User: I want to learn what makes an antibody better against one particular protein, by changing residues and comparing each variant with the best design so far. The target is a MoaD/ThiS family protein, and its sequence, which may be one domain of the whole, is: MALRIKLFGTLAHLAKTHELNIKLEREKPIGEILREYIPNYDKLKDVIIIVNGLRVNEEFLVKEGDEIKVFPVISGG
The starting antibody, as heavy-chain and light-chain variable domains, is: VH: QVQLQQSGPELVRPGVSVKISCKGSGHSFTDSFIHWVRQSHVKSLEWIGVIDTDSGVTNYNQRFKGKATMTVDKSSSTAYLELARLTSEDSAIYYCSRDDYSDEGLESYWGQGTTLTVSS VL: DIMLTQSPLSLPVSLGDQASISCRSSQGLYYPKNGNFLEWYLQKPGQSPKLLIYKGSTRASGVPDRFSGSGSGTDFILKISRVEAEDLGVYYCFQTYGLSPTFGGGTKLEIK

A model of the two together, with the target as the first chain:
Amino acid sequence: MALRIKLFGTLAHLAKTHELNIKLEREKPIGEILREYIPNYDKLKDVIIIVNGLRVNEEFLVKEGDEIKVFPVISGG
Amino acid sequence: QVQLQQSGPELVRPGVSVKISCKGSGHSFTDSFIHWVRQSHVKSLEWIGVIDTDSGVTNYNQRFKGKATMTVDKSSSTAYLELARLTSEDSAIYYCSRDDYSDEGLESYWGQGTTLTVSS
Amino acid sequence: DIMLTQSPLSLPVSLGDQASISCRSSQGLYYPKNGNFLEWYLQKPGQSPKLLIYKGSTRASGVPDRFSGSGSGTDFILKISRVEAEDLGVYYCFQTYGLSPTFGGGTKLEIK
């Protein structure tokens, strides 16, 4: 069982994939994972992170079996 | 054109269960998130939970655990909310809503609502 | 649960007036990389809610520019620069930061 992360828009281009499948030894903040696996992630100004349908910030702890979708936000408000 | 069509009004006695449907028109139902929200005359809007139509994974408001069960039938593009052991406190309008995320931002679509009346 | 407190509860206006509606959160809703976890909805009589603003200040598609959202963290304001008849109804703020999203109690915008 793996952590599955679907990447959209610019994130998919940066990562050169639309999906990450990651084995976790323990729960981890989602931001650490995205920073590790998505080149230049820190240069993005905004992202929307959805874990199991919940909108979360980068400190949210994720585990194997969670369904994660990450979207870039192009226009700021 | 995304639309959500909910099942018709329900009038039921206390103690029974009811299952409300929310049928999506459109192709990509399996790439969306369906939220359920209720609105009573006395209380404001209450969030019940969310289901990922892709995986079927759910998150429930703690207050509705054991009361509500959310499911999805991908083949018919239909989400369901089942409510158990109904009481008069469950009388409300129940809404489904769909969030779509894209490069153009968030689009939110709501069903027309399903009125549930629980009376003795 | 994160509590959202809206004020005023009722806001009588004349057409063409500016209106301001406040939403205060019991916890901060801002995170640097993710923005504000706050939305605004309008529910017209007999209708389902309609999204106006997300991330605190971003207008949803098709929402007129007379609607603007501002604020950050715990204090948020929705402004309507020139109220039109179609703007009447109940406005709700909605937080998506917590594990259980919650709505404010609503603000009814109505004609004097």
Where does it sit?

Reply: Everything here, poses and outcomes alike, is the output of a structure prediction model, and no experiment has checked it. Residues are numbered sequentially along each chain, not by an antibody scheme.

The modelled site centres on the target's strand from Val47 to Val51 and the loop after it, Asn52 to Glu59. Nearby are Lys6 and Phe8, the stretch from Tyr41 to Asp46, and Glu67, Lys69 and Phe71. It is a mixed surface: greasy at Ile48, Ile50, Leu54 and Phe71, basic at Lys6, Arg55 and Lys69, acidic at Asp42, Glu58, Glu59 and Glu67. The heavy-chain covers Lys6, Ile50, Gly53, Leu54 and Lys69, while the light-chain covers Tyr41 to Val47 and Arg55 to Glu59.

User: Let's begin in CDR-L1. I'd welcome your opinion on whether light-chain E39R pushes the affinity of the binder up or down.

Reply: Down, and by a large margin, according to the prediction. In the starting design, light-chain Glu39 forms a salt bridge with the target's Arg55. With Arg there, the model can't place the complex with confidence. A likely reason is charge: an attraction between opposites becomes two positive side chains facing each other. The change is dropped.

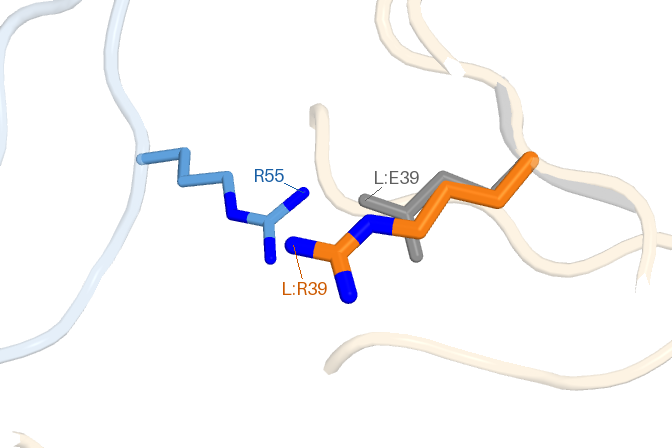
Light-chain E39R laid onto the earlier design's pose, with the old side chain in gray, the new one in orange and the target's Arg55 in blue. Throughout, dashed lines are the polar contacts of just the one model drawn; some don't hold up in repeat predictions, and the text doesn't count them.

User: Next, a pair: heavy-chain S102D in CDR-H3 plus light-chain N34R in CDR-L1. In the computational model, does S102D + N34R tighten or loosen the complex with the target?

Reply: Neither; the predicted strength is about the same, though the antibody settles in a different pose. Heavy-chain residue 102 has no steady target contact as Ser or as Asp. Light-chain Asn34 bonds through its side chain to the backbone of the target's Val47 and Glu58 and packs on Asn57. Arg34 instead reaches the backbone of Ala15 and Tyr37, and packs on Tyr37. Because the pose moves, this says little about Arg34 at the original site. The starting design remains the best design so far.

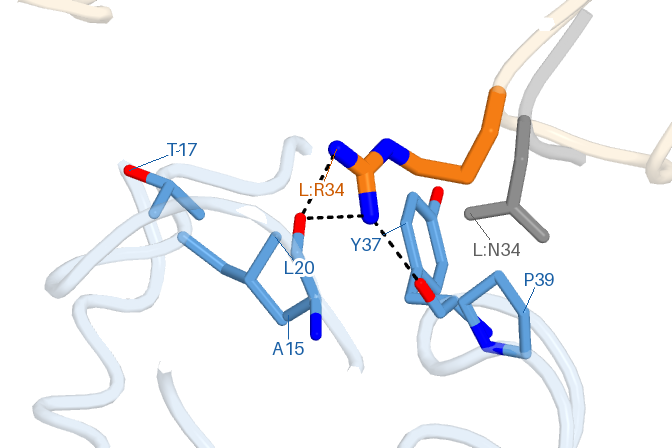
Light-chain N34R, with the old binder laid onto the new pose, beside the target's Ala15, Thr17, Leu20, Tyr37 and Pro39.

User: What does heavy-chain D103G + L106M, both in CDR-H3, do to binding?

Reply: It is predicted to weaken binding severely. Before the changes, neither residue does much: Asp103 only grazes the target's Gly9 and Pro72, and Leu106 only grazes Arg55. Afterwards the model has no trustworthy placement for either. Such slight contacts don't explain so large a drop. One possibility is that Gly103, lacking a side chain, leaves the loop more flexible, but the two changes came together and can't be separated. Neither is kept.

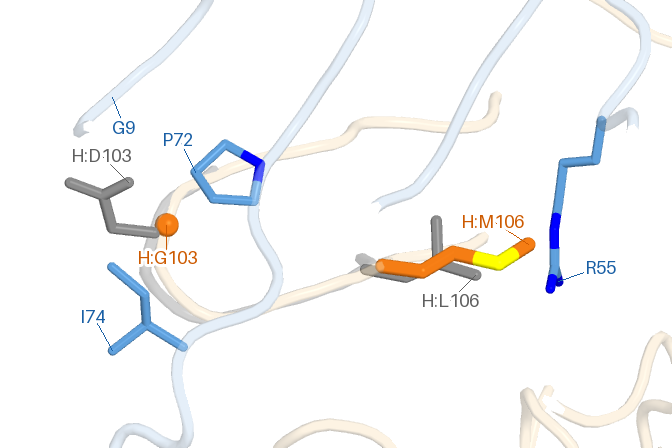
Heavy-chain D103G and L106M near the target's Gly9, Arg55, Pro72 and Ile74.

User: Should light-chain Y97W, in CDR-L3, go into the affinity-maturation round?

Reply: Yes; it is predicted to boost binding, and this variant becomes the best design so far. The local contacts don't show why. Tyr97 hydrogen-bonds to the target's Asn57, whereas Trp97 makes only slight contact with it. The light-chain also loses the Glu39 salt bridge and the Thr96 packing, both on Arg55. In return, heavy-chain Val50 and light-chain Pro101 now pack on the target's Leu54, and the backbone of light-chain Asn34 bonds to Arg55. The extra nonpolar contact with Leu54 may be what pays.

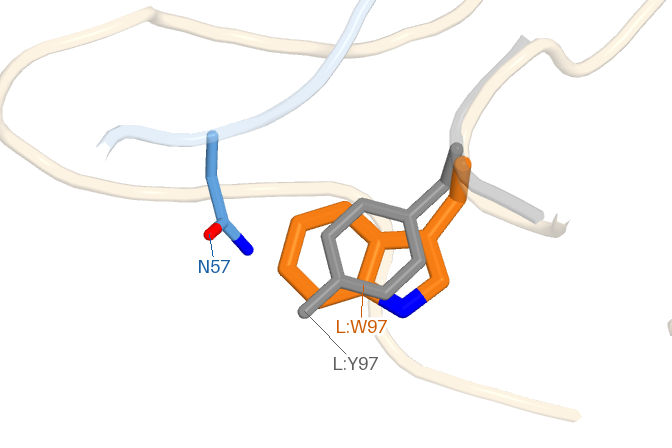
Light-chain Y97W beside the target's Asn57.

User: With Trp97 in place, assuming the light-chain K33R variant in CDR-L1 were built, would it beat the best design so far at binding the target?

Reply: Probably not; the two are predicted to be about even. Lys33 bonds through its side chain to the backbone of the target's Tyr41 and Leu44, and packs on Tyr41 and Glu58. Arg33 does a similar job: it bonds to the backbone of Asp42 and Leu44 and adds salt bridges with Asp42 and Glu58. Against that, it sits near the target's Arg35, a like charge, and light-chain Leu99 no longer packs on Phe60. Those gains and losses may cancel. The change isn't carried forward here.

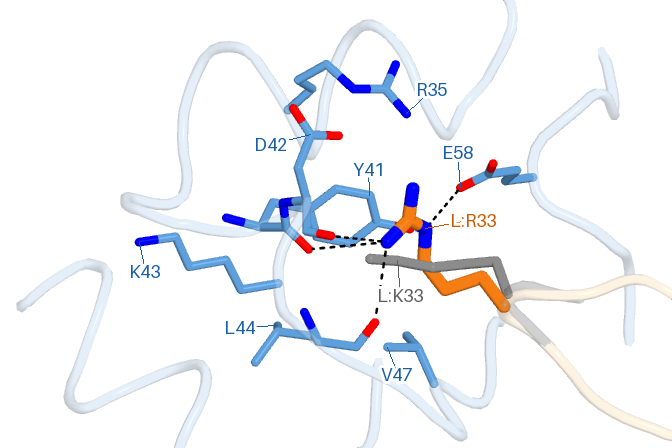
Light-chain K33R among the target's Arg35, Tyr41, Asp42, Lys43, Leu44, Val47 and Glu58.

User: Back to the neighbouring position. I'd welcome your opinion on whether light-chain N34S pushes the affinity up or down.

Reply: Down, by prediction. Asn34 bonds through its side chain to the backbone of the target's Val47 and Glu58, bonds through its own backbone to Arg55, and packs on Asn57. Ser34 makes only faint contact with Val47, Val56, Asn57 and Glu58. Ser is polar too, but smaller, so it probably can't make the same reach. Asn34 stays.

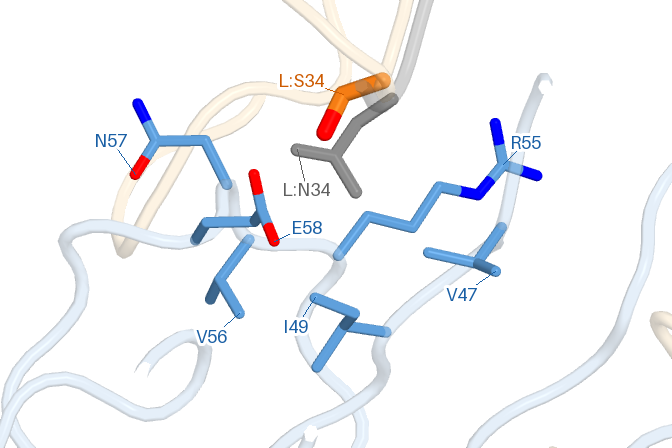
Light-chain N34S near the target's Val47, Ile49, Arg55, Val56, Asn57 and Glu58.

User: In the computational model, does light-chain K33R + L99K, in CDR-L1 and CDR-L3, tighten or loosen the complex?

Reply: It tightens the predicted complex, and both changes are carried forward in the new best design so far. Arg33 again forms salt bridges with the target's Asp42 and Glu58. Leu99 packs on the target's Phe60, whereas Lys99 only brushes Leu54. Elsewhere, heavy-chain Asp54 gains a salt bridge with Lys69. Since K33R alone came out even, the gain seems to need L99K, either by itself or in combination. L99K hasn't been tried alone, and its own sparse contacts don't explain the benefit.

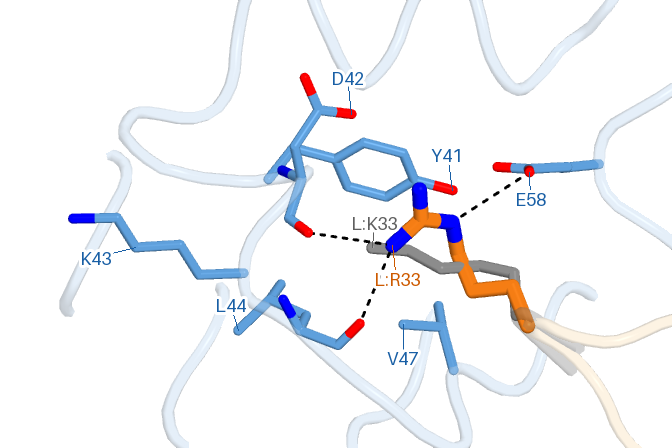
Light-chain K33R, from the K33R + L99K variant, beside the target's Tyr41, Asp42, Lys43, Leu44, Val47 and Glu58.

User: Over to the heavy-chain. What does N59K in CDR-H2 do to binding?

Reply: It is predicted to weaken binding. The contacts offer no clear reason: Asn59 packs on the target's Leu54, and so does Lys59. Light-chain Tyr54 even gains packing on Ile74. Lys is longer and charged, which may suit a place beside a greasy Leu less well, but that is only a guess. Asn59 is retained.

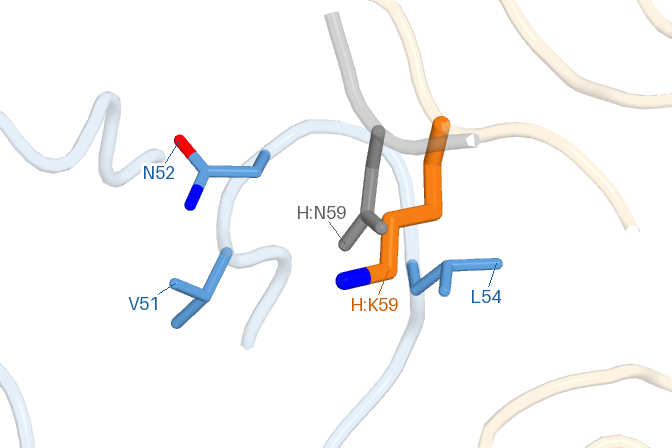
Heavy-chain N59K near the target's Val51, Asn52 and Leu54.

User: Should heavy-chain D52Q, also in CDR-H2, go into the affinity-maturation round?

Reply: It's optional; predicted binding seems unaffected. Asp52 has a salt bridge with the target's Lys69 but also lies close to Glu67, a like charge. Gln52 gives up the salt bridge, bonds to the backbone of Asn52 and Gly53, and packs on both. One set of polar contacts appears to stand in for another. With no predicted gain, the best design so far keeps Asp52.

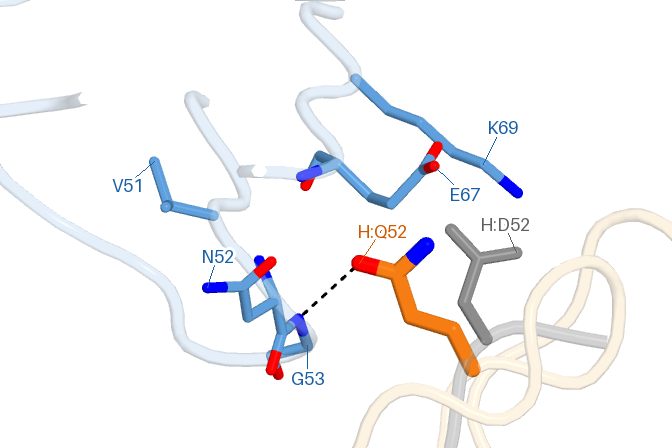
Heavy-chain D52Q among the target's Val51, Asn52, Gly53, Glu67 and Lys69.

User: Assuming the heavy-chain V50T + Y101V variant were built, with changes in CDR-H2 and CDR-H3, would it beat the best design so far?

Reply: Probably not; it is predicted to fall short. Val50 packs on the target's Gly53 and Leu54, while Thr50 keeps only Gly53. Tyr101 packs on Ile48, Ile50 and Phe71, while Val101 shifts to Phe8, Lys69 and Phe71. Salt bridges from heavy-chain Asp52 and Asp54 to Lys69 also disappear. Lost nonpolar contact and lost charge pairing could both contribute, and this pair can't say which change matters more. Neither is adopted.

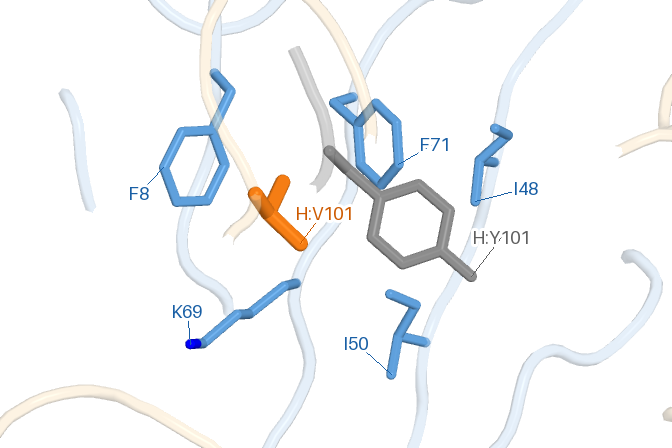
Heavy-chain Y101V, from the V50T + Y101V variant, near the target's Phe8, Ile48, Ile50, Lys69 and Phe71.

User: I'd welcome your opinion on whether heavy-chain D52R + Y101T, again joining CDR-H2 and CDR-H3, pushes the affinity up or down.

Reply: Neither direction, it seems; the prediction is about level. Arg52 trades the salt bridge with the target's Lys69 for one with Glu67, and also bonds to Asn52 and to the backbone of Gly65. Thr101 leaves Ile48 and Ile50 for Phe8, Lys69 and Phe71. Heavy-chain Asp54 loses its salt bridges with Lys6 and Lys69. Arg52's new partners may offset losses elsewhere, but the pair doesn't show what either change does alone. The best design so far is unchanged.

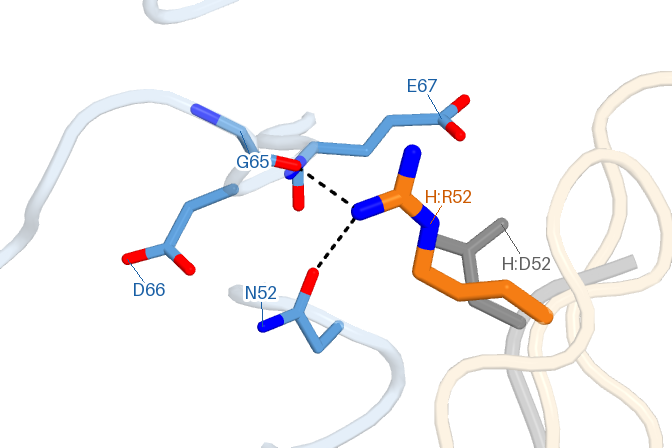
Heavy-chain D52R, from the D52R + Y101T variant, with the old binder laid onto the new pose, near the target's Asn52, Gly65, Asp66 and Glu67.

User: Now position 50 by itself. In the computational model, does heavy-chain V50Q tighten or loosen the complex?

Reply: It loosens the predicted complex, and by a lot. Val50 packs on the target's Gly53 and Leu54. Gln50 keeps Gly53 and gains a bond to the backbone of Asn52, but loses Leu54. The salt bridge from heavy-chain Asp54 to Lys69 goes too, as does light-chain Lys55's packing on Arg55. A polar side chain is probably a poor replacement for a nonpolar one beside Leu54. Val50 stays.

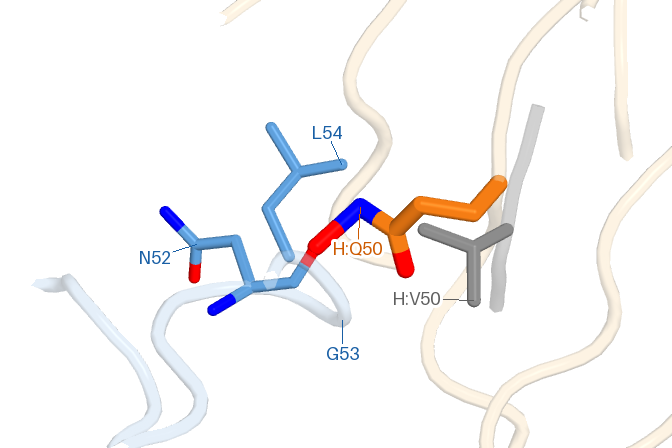
Heavy-chain V50Q beside the target's Asn52, Gly53 and Leu54.

User: What does light-chain Y31V, in CDR-L1, do to binding?

Reply: It is predicted to weaken binding. Tyr31 packs on the target's Asn57, Glu58 and Glu59, and hydrogen-bonds to Glu59. Val31 touches only Asn57. Val is smaller and has no hydroxyl, so losing both reach and the hydrogen bond is a reasonable explanation. Tyr31 is kept.

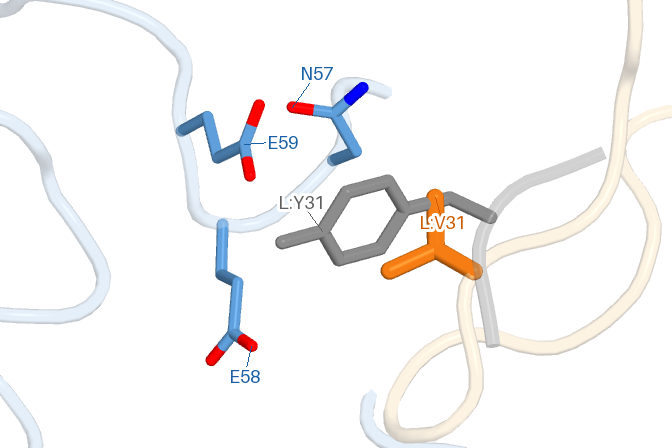
Light-chain Y31V near the target's Asn57, Glu58 and Glu59.

User: Should light-chain F37L, in the same loop, go into the affinity-maturation round?

Reply: No; it is predicted to undermine binding badly. Phe37 packs on the target's Arg55, Val56 and Asn57, while Leu37 merely skims Val56 and Asn57. Light-chain Glu39 regains its salt bridge with Arg55 and Trp97 now packs on Asn57, yet the outcome is still much worse. Asn34 also loses bonds to Val47 and Arg55. Leu is greasy too, so the size and flat aromatic face of Phe probably matter here. Phe37 remains.

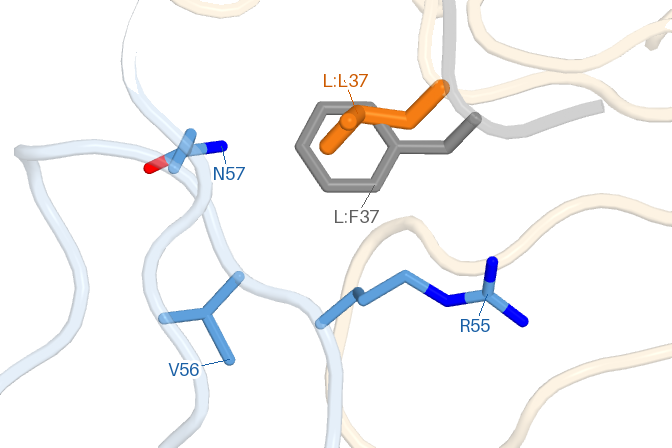
Light-chain F37L beside the target's Arg55, Val56 and Asn57.

User: Assuming the heavy-chain D31E variant, in CDR-H1, were built, would it beat the best design so far?

Reply: Probably not; they're predicted to be even. Asp31 packs on the target's Phe8, while Glu31 has no steady target contact. Elsewhere, light-chain Arg33 gains packing on Asp42, and heavy-chain Asp52 no longer crowds Glu67. The charge is the same and the side chain only slightly longer, so a small effect is plausible. Asp31 stays in the best design so far.

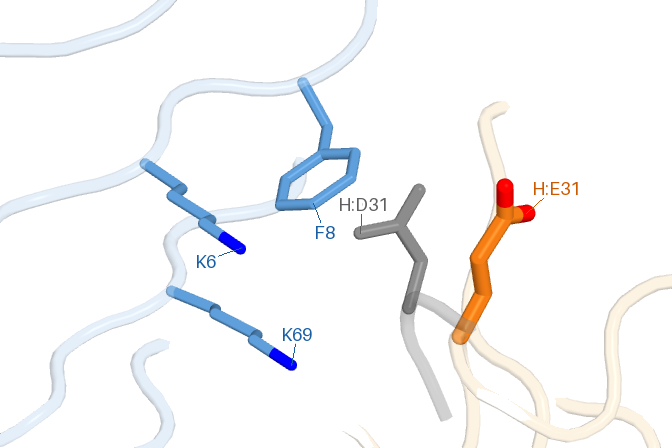
Heavy-chain D31E near the target's Lys6, Phe8 and Lys69.

User: I'd welcome your opinion on whether heavy-chain S55N + light-chain G35R, in CDR-H2 and CDR-L1, pushes the affinity up or down.

Reply: Down, the prediction says. Ser55 packs on the target's Glu67, while Asn55 makes only weak contact with Glu67 and Lys69. Gly35 lies at the fringe of Arg55, and Arg35 finds no steady partner. Light-chain Tyr31 also loses its packing and hydrogen bond on Glu59, which may be part of the cost. Glu39 regains its salt bridge with Arg55, but that doesn't rescue the variant. The two changes can't be told apart, and neither is kept.

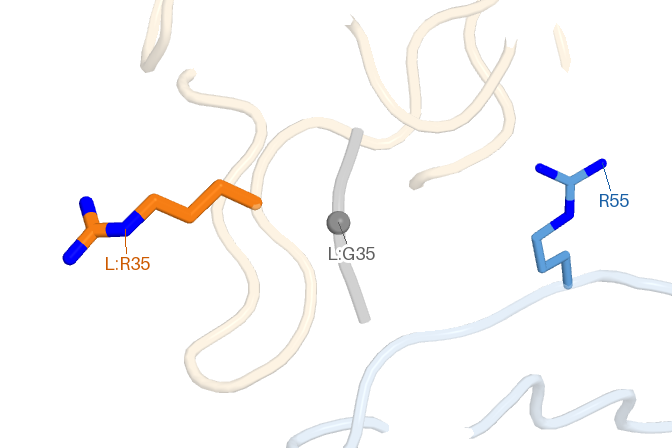
Light-chain G35R, from the S55N + G35R variant, beside the target's Arg55.

User: In the computational model, does light-chain Y31R + F37R, two changes within CDR-L1, tighten or loosen the complex?

Reply: It loosens the predicted complex drastically. Tyr31 and Phe37 together cover the target from Arg55 to Glu59. With Arg at both positions, the model no longer places either side chain reliably. Replacing two aromatic residues with positive ones, one of them where Phe37 packs on Arg55, probably removes nonpolar contact and adds repulsion. The shares of the two can't be separated. Both changes are rejected.

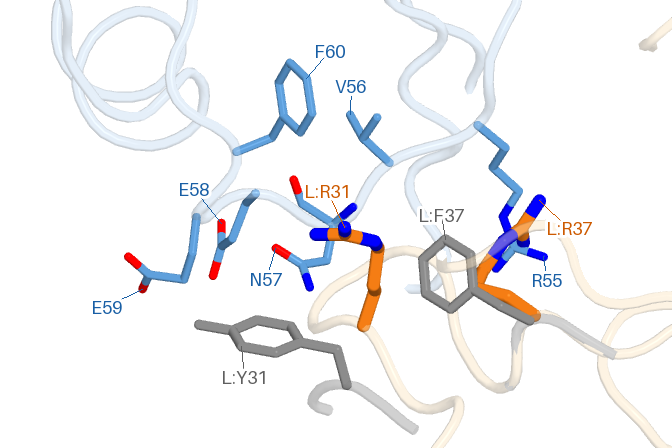
Light-chain Y31R and F37R laid onto the earlier design's pose, near the target's Arg55, Val56, Asn57, Glu58, Glu59 and Phe60.

User: So which design comes out on top?

Reply: The one carrying light-chain Y97W, K33R and L99K, with the heavy-chain unchanged. It is predicted to bind far better than the starting antibody, though the model is only moderately confident in its interface. Its sequence is: VH: QVQLQQSGPELVRPGVSVKISCKGSGHSFTDSFIHWVRQSHVKSLEWIGVIDTDSGVTNYNQRFKGKATMTVDKSSSTAYLELARLTSEDSAIYYCSRDDYSDEGLESYWGQGTTLTVSS VL: DIMLTQSPLSLPVSLGDQASISCRSSQGLYYPRNGNFLEWYLQKPGQSPKLLIYKGSTRASGVPDRFSGSGSGTDFILKISRVEAEDLGVYYCFQTWGKSPTFGGGTKLEIK

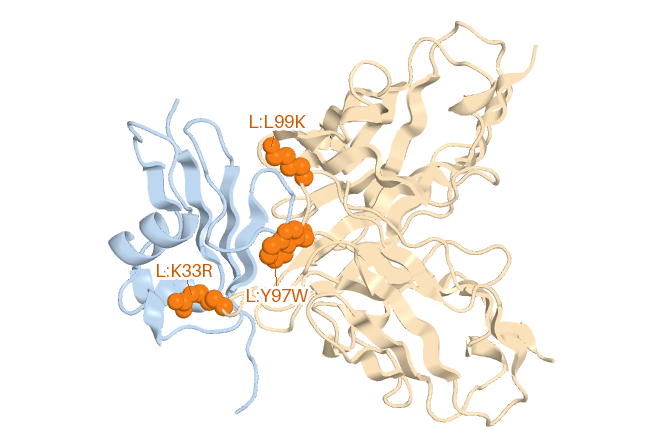
The whole final complex, with the target in pale blue, the binder in pale orange, and the side chains that differ from the start as orange spheres.

User: What does this target want from a binder, then?

Reply: The predictions favor an aromatic, well-anchored CDR-L1. Light-chain Phe37 should stay a large aromatic over Arg55, Val56 and Asn57, since even Leu costs a lot. Tyr31 should keep its ring and hydroxyl near Glu59. Asn34 suits the backbone of Val47 and Glu58 better than Ser does; Arg34 held level only in a different pose and beside another change. Position 33 wants a long positive side chain, and Lys and Arg look interchangeable there.

On the heavy-chain, position 50 wants a compact nonpolar residue against Leu54. Gln fails there alone, and Thr fails alongside Y101V. Asn59 is better than Lys, for reasons the contacts don't reveal. Position 52 is forgiving: Gln is level alone, as is Arg when paired with Y101T. Position 31 accepts Asp or Glu. Tyr101 packs on the greasy patch of Ile48, Ile50 and Phe71, but it was never changed alone, so its own weight is uncertain.

In CDR-L3, the predictions favor Trp97, and Lys99 at least together with Arg33. Avoid placing positive charge at light-chain position 39, opposite Arg55, shrinking the CDR-L1 aromatics, or putting polar groups against Leu54. Treat D103G + L106M and S55N + G35R as poor combinations, without blaming either member.